The starting design is a nanobody set against a bacterial DUF5615 domain-containing protein.

Target sequence: MHFKLDENADPRWRLPLEHAGHFVSTVSEEALSGSDDDVIAKVCLQKRFALITVDQGFAQIIHYPPQQYPGIIVLRHPKPTLAGMRKLIAQIADALNRQSVDGELWIVEPGRIRIHRSQSAPLA

Starting nanobody: QVQLQESGGGLVQAGGSLRLSCAASGNTFSLYNMGWYRQAPGKEREFVAAINTVGATEYADSVKGRFTISRDNAKNTVYLQMNSLKPEDTAVYYCASDFGDYWGQGTQVTVSS

Predicted starting complex, target first:
């Protein structure tokens, strides 16, 4: 699966997802200021990337309706060390073995993933 | 920035094999996902294969089992081994980084029936 790691995230966090067989690209150093959240969201829509971010603004479901995106993943850690953030990424990689993030908002905290769906699709 | 140079294209008979190489210049090759794309005349460029920074791979359905992507970070090179070639594999093959952030100039592959 393809992920976009937000400019505010450390590229070294991506390793557990890559070892699980996923592809993670980062925002280039040409990324715009904080007003560029909508630009990153548009790229994720156009290229069908799931977004991984530490920016709580992407958790605003009215502005970024999760059902429109291939996935929105917001990381929350009280002490964001490299090892701590990599553990959150490993939680994502493990959860993806059991379920899709497509159309969902995931709030990932140490030992916990909270999933929000704006609208449930009928199961077949 | 990275500069990409493909090589190894040519004319090959159907059922044959060919190995493409893409040499990358620049100081961060090991940090890029690398991929191969192709464009036949009059068609849009299409995905062929990708390899992530730790060696995991992804293939288009049309090439699975026939093509193998690999990388050698010590040589800053990505490869595409193409086996059991078909006339529909005829295209210009492009090396790309991070799903199209940087592109090579392309190398022609022609598969005769």
């Amino acid at each position: 699966m393809h992920f976009k790691l937000d400019e505010n995230a450390d590229p070294r966090w991506r390793l557990p997802l890559e070892h699980a067989g996923h592809f993670v690209s980062t925002v280039s150093e040409e990324a715009l200021s904080g007003s560029d959240d909508d630009v990153i969201a548009k790229v994720c829509l156009q290229k069908r990337f799931a977004l991984i971010t530490v920016d709580q603004g992407f958790a605003q479901i009215i502005h970024y309706p999760p059902q429109q995106y291939p996935g929105i993943i917001v990381l929350r850690h009280p002490k964001p060390t490299l090892a701590g953030m990599r553990k959150l990424i490993a939680q994502i990689a493990d959860a993806l073995n059991r379920q899709s993030v497509d159309g969902e908002l995931w709030i990932v905290e140490p030992g916990r993933i909270r999933i929000h769906r704006s609208q449930s699709a009928p199961l077949a | 920035q990275v500069q990409l140079q493909e090589s190894g294209g040519g004319l090959v008979q159907a059922g044959g094999s060919l190995r493409l190489s893409c040499a990358a210049s620049g100081n961060t090759f090991s940090l890029y996902n690398m991929g191969w794309y192709r464009q036949a005349p009059g068609k849009e460029r299409e995905f062929v294969a990708a390899i992530n920074t730790v060696g995991a791979t992804e293939y288009a359905d049309s090439v699975k089992g026939r093509f193998t992507i690999s990388r050698d970070n010590a040589k800053n090179t990505v490869y595409l081994q193409m086996n059991s070639l078909k006339p529909e594999d005829t295209a210009v093959y492009y090396c790309a980084s991070d799903f199209g952030d940087y592109w090579g100039q392309g190398t022609q592959v022609t598969v005769s029936s």

Residues are numbered sequentially along each chain, not by an antibody scheme. Every structure and every shift in binding described here is computed, not measured.

The nanobody gathers around target F23, a strand residue that meets binder N33 (CDR1), A50, N52 and E58 (CDR2), and F99 (CDR3). On the neighboring helix, binder L31 hydrogen-bonds through its backbone to target R14, while binder T53 and V54 rest against target E18.

Is L31S with N52Q deleterious to binding?

Result: Yes, severely so in the prediction. In the starting design, binder N52 hydrogen-bonds to the backbone of target E18 and H22. Glutamine may be too long for that geometry, but the mutant cannot be placed reliably, and L31S could share the blame. The starting design remains the current lead.

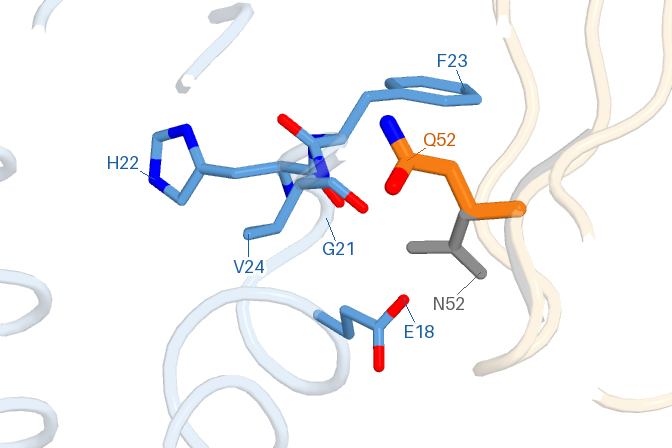
N52Q, laid onto the earlier pose near target E18, H22 and F23, with the old side chain gray, the new one orange and the target blue. Throughout, dashed lines are the polar contacts of just the one model drawn; the discussion ignores those that don't recur across predictions.

How do F99L and D101E look for binding?

Result: Promising; predicted binding improves. Binder L99 keeps phenylalanine's contacts with target H2 and F23 and adds S25 and F49. Binder D101 only grazes target K47, whereas the longer E101 forms salt bridges with target K4 and K47 and lies against V27, despite the like charge of E29 nearby. Binder D98 also gains hydrogen bonds to target S25 and T26, and binder Y32 meets target V27. Neither change can be credited alone, and both enter the current lead.

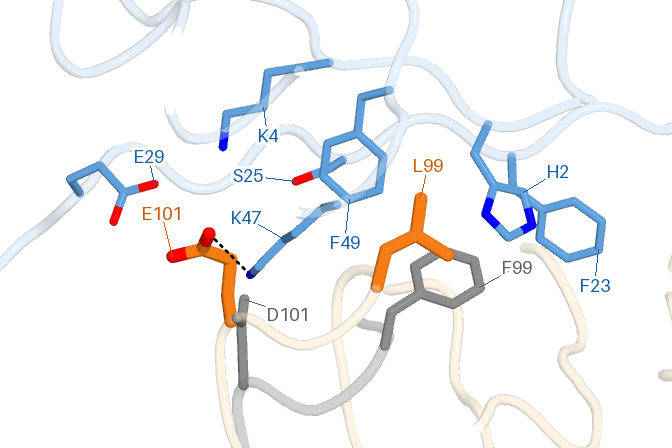
F99L and D101E among target H2, K4, F23, S25, K47 and F49.

Does the E58T, D98V mutant hold the target more tightly?

Result: Seemingly not; its modelled grip loosens greatly, and no dependable pose emerges. In the current lead, binder E58 hydrogen-bonds to target H2, and binder D98 to target S25 and the backbone of T26 and V27. Threonine may fall short, and valine's side chain cannot hydrogen-bond.

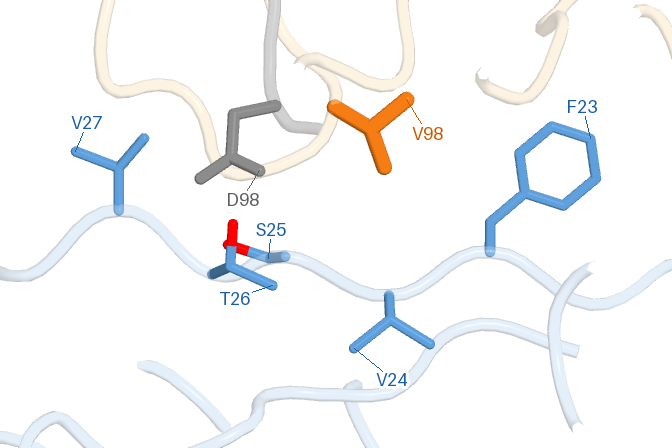
D98V, laid onto the earlier pose beside target S25, T26 and V27.

Do D98Y and L99I hurt or help binding?

Result: They are predicted to hurt badly. Binder Y98 leaves aspartate's site at target S25 to V27 for H2 and F23, which binder I99 gives up while reaching target E30 and K47. The bulky ring may be pushing CDR3 out of its arrangement.

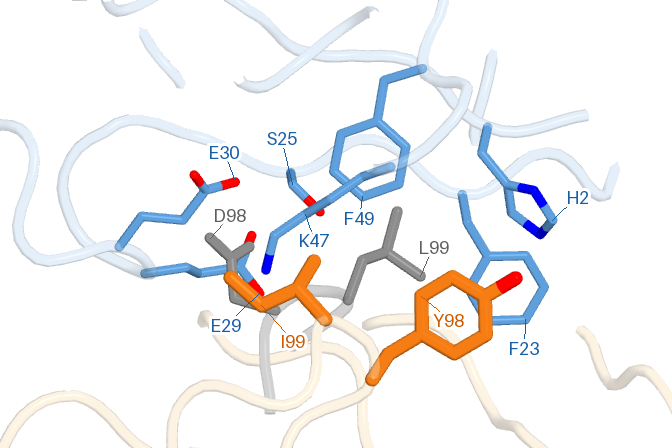
D98Y and L99I with target H2, F23, S25, E30, K47 and F49.

Does N33E with Y102E hurt binding?

Result: Yes, computed binding falls sharply. In the current lead, binder N33 touches target F23 and hydrogen-bonds to the V24 backbone, while binder Y102 in CDR3 covers target V27. Charged groups may suit these nonpolar neighbors poorly, though the mutant's placement is too uncertain to tell.

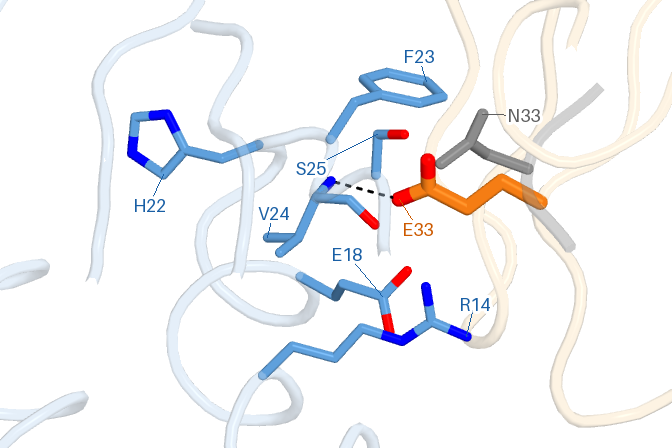
N33E near target R14, E18, F23 and V24.

What do T57L and D98Y do to the interaction?

Result: They loosen it greatly in the model, leaving no trustworthy pose. Binder T57 in CDR2 only brushes target F23, so the loss of binder D98's hydrogen bonds is the likelier cause.

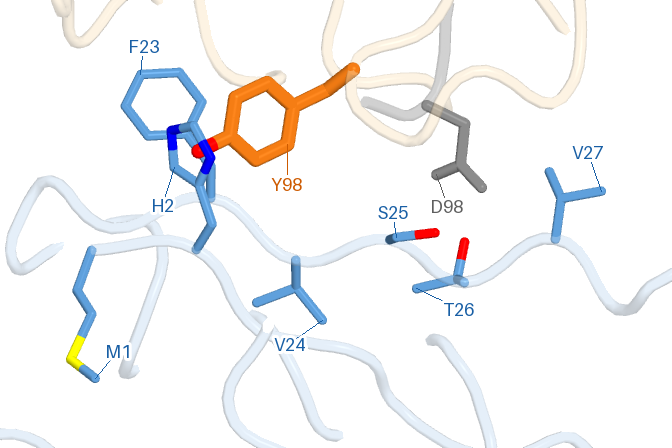
D98Y, laid onto the earlier pose near target H2 and F23 to V27.

Is Y32N with E101D deleterious to binding?

Result: Yes, strongly, by prediction. In CDR1, binder Y32 leans on target V27, while the smaller N32 merely skims target R14. Binder D101 keeps the salt bridges to target K4 and K47 but loses V27, and binder D98 loses hydrogen bonds along target S25 to V27. Salt bridges alone appear insufficient.

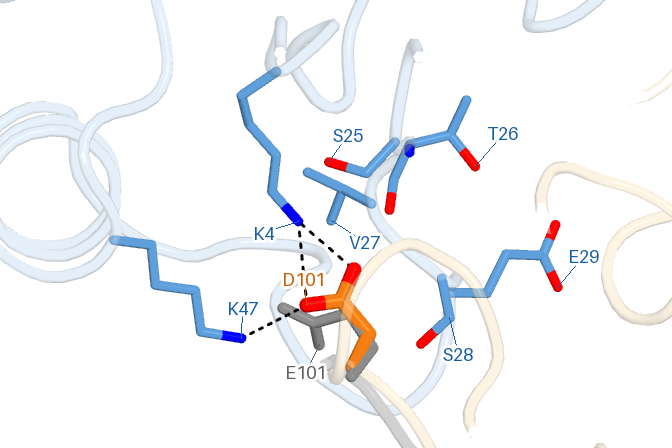
E101D with target K4, V27, E29 and K47.

How do D98E and G100P look for binding?

Result: Unremarkable, with predicted binding about unchanged. The pose shifts: binder E98 still hydrogen-bonds to target S25 but trades T26 and V27 for H2 and F49. In CDR3, binder G100's backbone bond to target K47 gives way to proline lying against target V27 and E29, while CDR1 loses bonds to target R14 and V24. Gains and losses may cancel, and the current lead stands.

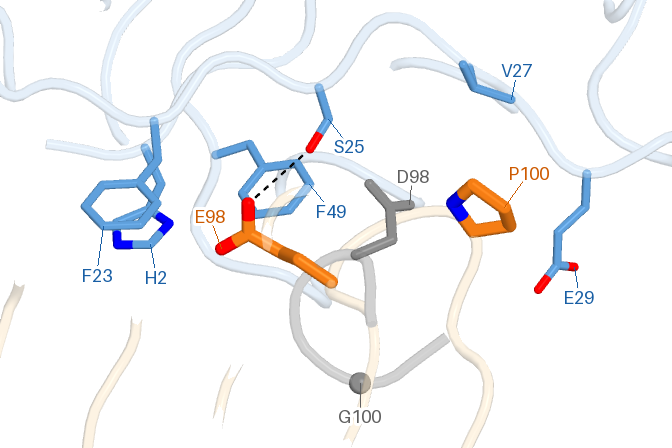
D98E and G100P near target H2, S25, V27, E29 and F49, with the old binder laid onto the new pose.

Does the L31Y, A50F mutant hold on more tightly?

Result: Seemingly not; its computed grip is far weaker. Binder Y31 keeps the backbone bond to target R14, and binder F50 adds target H2 to alanine's contact with F23. However, binder Y32 and D98 lose contacts at target V27 and S25. A large ring near the center may prop the surfaces apart, though its effect is not isolated.

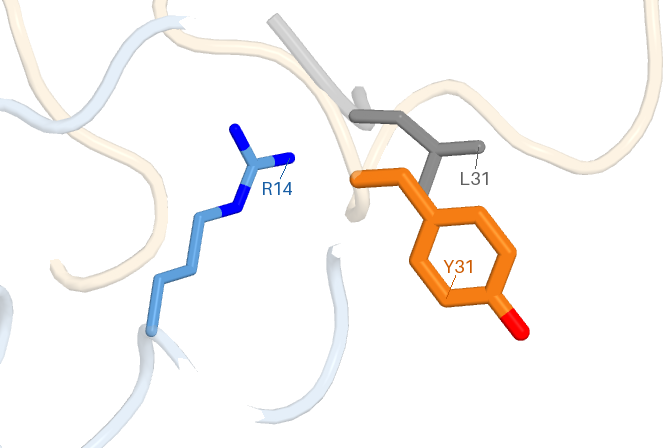
L31Y beside target R14.

Do Y32T and D98E hurt or help?

Result: They hurt predicted binding. Binder T32 lacks tyrosine's contact with target V27. Binder E98 gains a salt bridge to target R14 but also leaves V27, as does binder E101. The new charge pair apparently does not repay uncovering that valine.

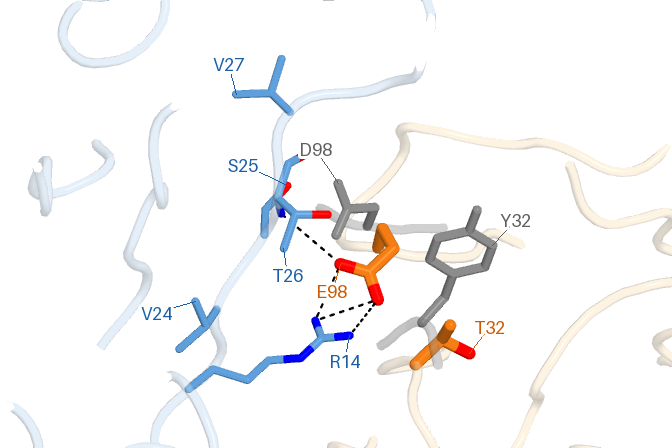
Y32T and D98E with target R14, S25, T26 and V27.

Does I51S with L99N hurt binding?

Result: Yes, modelled binding weakens. Binder position 51 in CDR2 hardly reaches target F23 with either side chain. Binder N99 retains only target F49, losing H2, F23 and S25, which suggests that a polar amide fills this largely aromatic site less well than leucine.

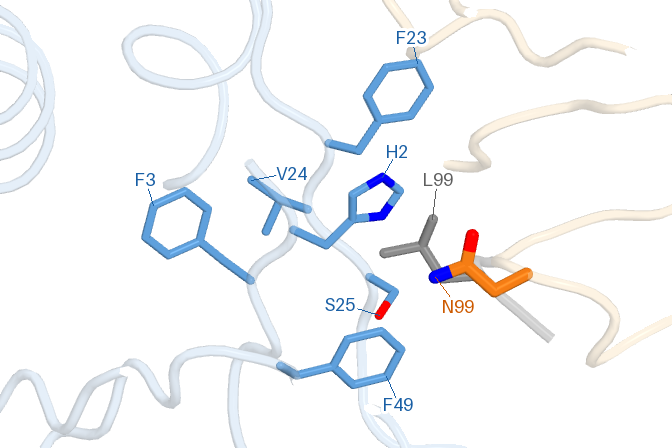
L99N among target H2, F23, S25 and F49.

What do I51L and T57V do to the interaction?

Result: They are predicted to tighten it. Both CDR2 positions only graze target F23, before and after. Elsewhere, binder T53 gains a backbone hydrogen bond to target E18, and binder E101 loses its salt bridge to target K4. The contacts do not clearly explain the gain; an effect on loop shape is possible. Both changes join F99L and D101E in the current lead.

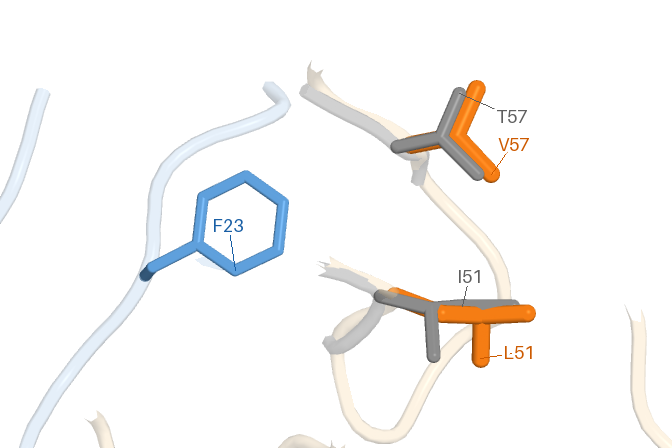
I51L and T57V beside target F23.

Is Y32R with N33D deleterious to binding?

Result: Yes, the predicted loss is large. Binder R32 gives up tyrosine's contact with target V27. Binder D33 keeps asparagine's contacts and adds a salt bridge to target R14, but sits near the negative target E18. That repulsion and the loss of binder D98's side-chain bonds to target S25 and T26 may outweigh the gain.

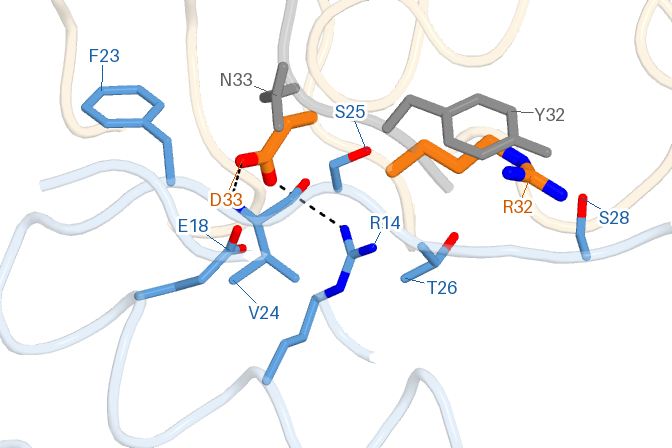
Y32R and N33D with target R14, E18, F23, V24 and T26.

How do A50I and N52L look for binding?

Result: Poor; computed binding deteriorates steeply, with no convincing placement. Leucine cannot reproduce binder N52's hydrogen bonds to the target backbone, and isoleucine may crowd target F23 where alanine fits.

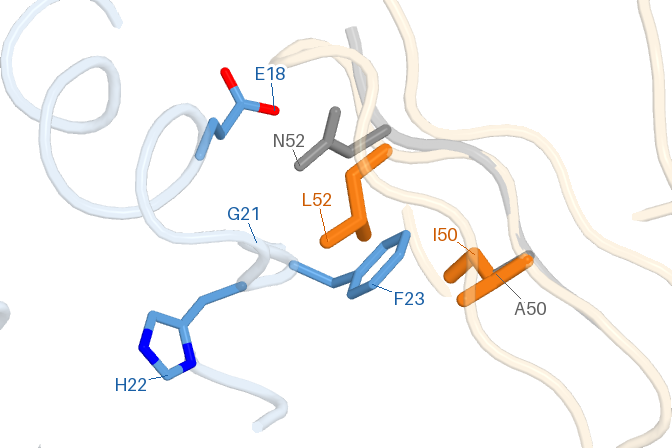
A50I and N52L, laid onto the earlier pose near target E18, H22 and F23.

Does the N52M, D98E mutant hold the target more tightly?

Result: Seemingly not; its predicted hold is much looser and its pose unresolved. Both changes alter short binder side chains that bond to the target backbone. D98E is tolerated alongside G100P, so suspicion leans toward methionine, which lacks asparagine's amide.

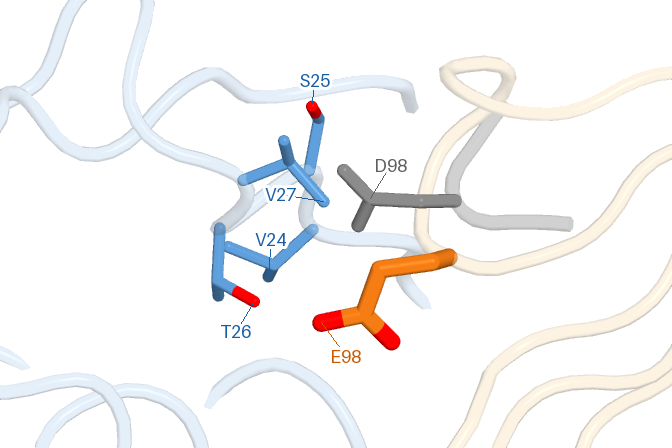
D98E, laid onto the earlier pose beside target V24 to V27.

Do N52Y and G100Q hurt or help binding?

Result: They hurt greatly in the prediction, which settles on no reliable arrangement. Binder G100 scarcely meets target K47 in the current lead, whereas binder N52 is tucked against target E18, H22 and F23. Tyrosine is plausibly too large there, though losing glycine's flexibility could also matter.

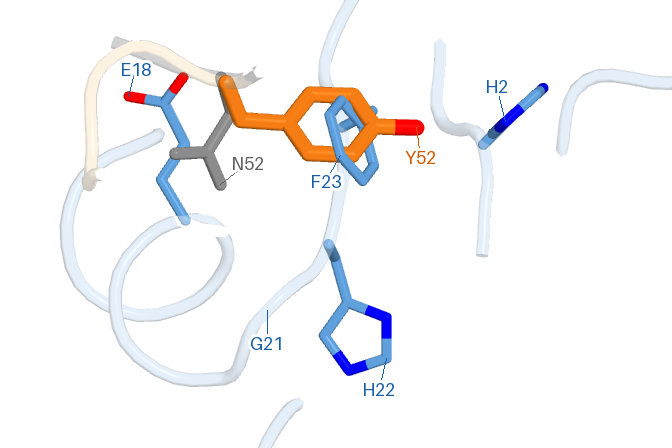
N52Y, laid onto the earlier pose near target H2, E18, H22 and F23.

The best design overall carries I51L, T57V, F99L and D101E. It is predicted to bind far better than the starting nanobody, and its interface is modelled with confidence.

Final nanobody: QVQLQESGGGLVQAGGSLRLSCAASGNTFSLYNMGWYRQAPGKEREFVAALNTVGAVEYADSVKGRFTISRDNAKNTVYLQMNSLKPEDTAVYYCASDLGEYWGQGTQVTVSS

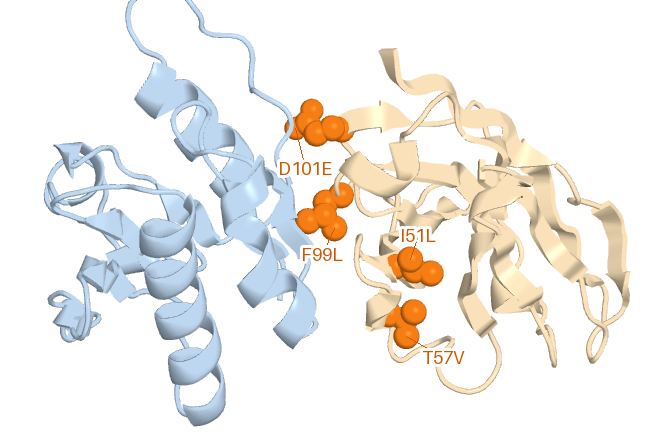
The final complex, with the target pale blue, the binder pale orange and the side chains that differ from the start as orange spheres.

The predictions favor a binder that covers target F23 and V27 and hydrogen-bonds to the backbone beside them. Because changes come in pairs, preferences at single positions remain inferences. Short polar side chains appear to be the anchors: binder N52 at target E18 and H22, binder N33 at target V24, and binder D98 along target S25 to V27. Every mutant that replaces N52 or N33 fares far worse, and replacing D98 at best breaks even.

Around target F23, the predictions favor a small residue at binder 50 and leucine at binder 99, with binder E58 bonding to target H2. Around target V27, they favor tyrosines at binder 32 and 102, and a glutamate at binder 101 that also reaches target K47. Leucine and valine at binder 51 and 57 help as a pair, perhaps indirectly. They disfavor added bulk at binder 50 and 52, tyrosine or valine at 98, a polar amide at 99, and new salt bridges to target R14 that come at the cost of contacts along target S25 to V27.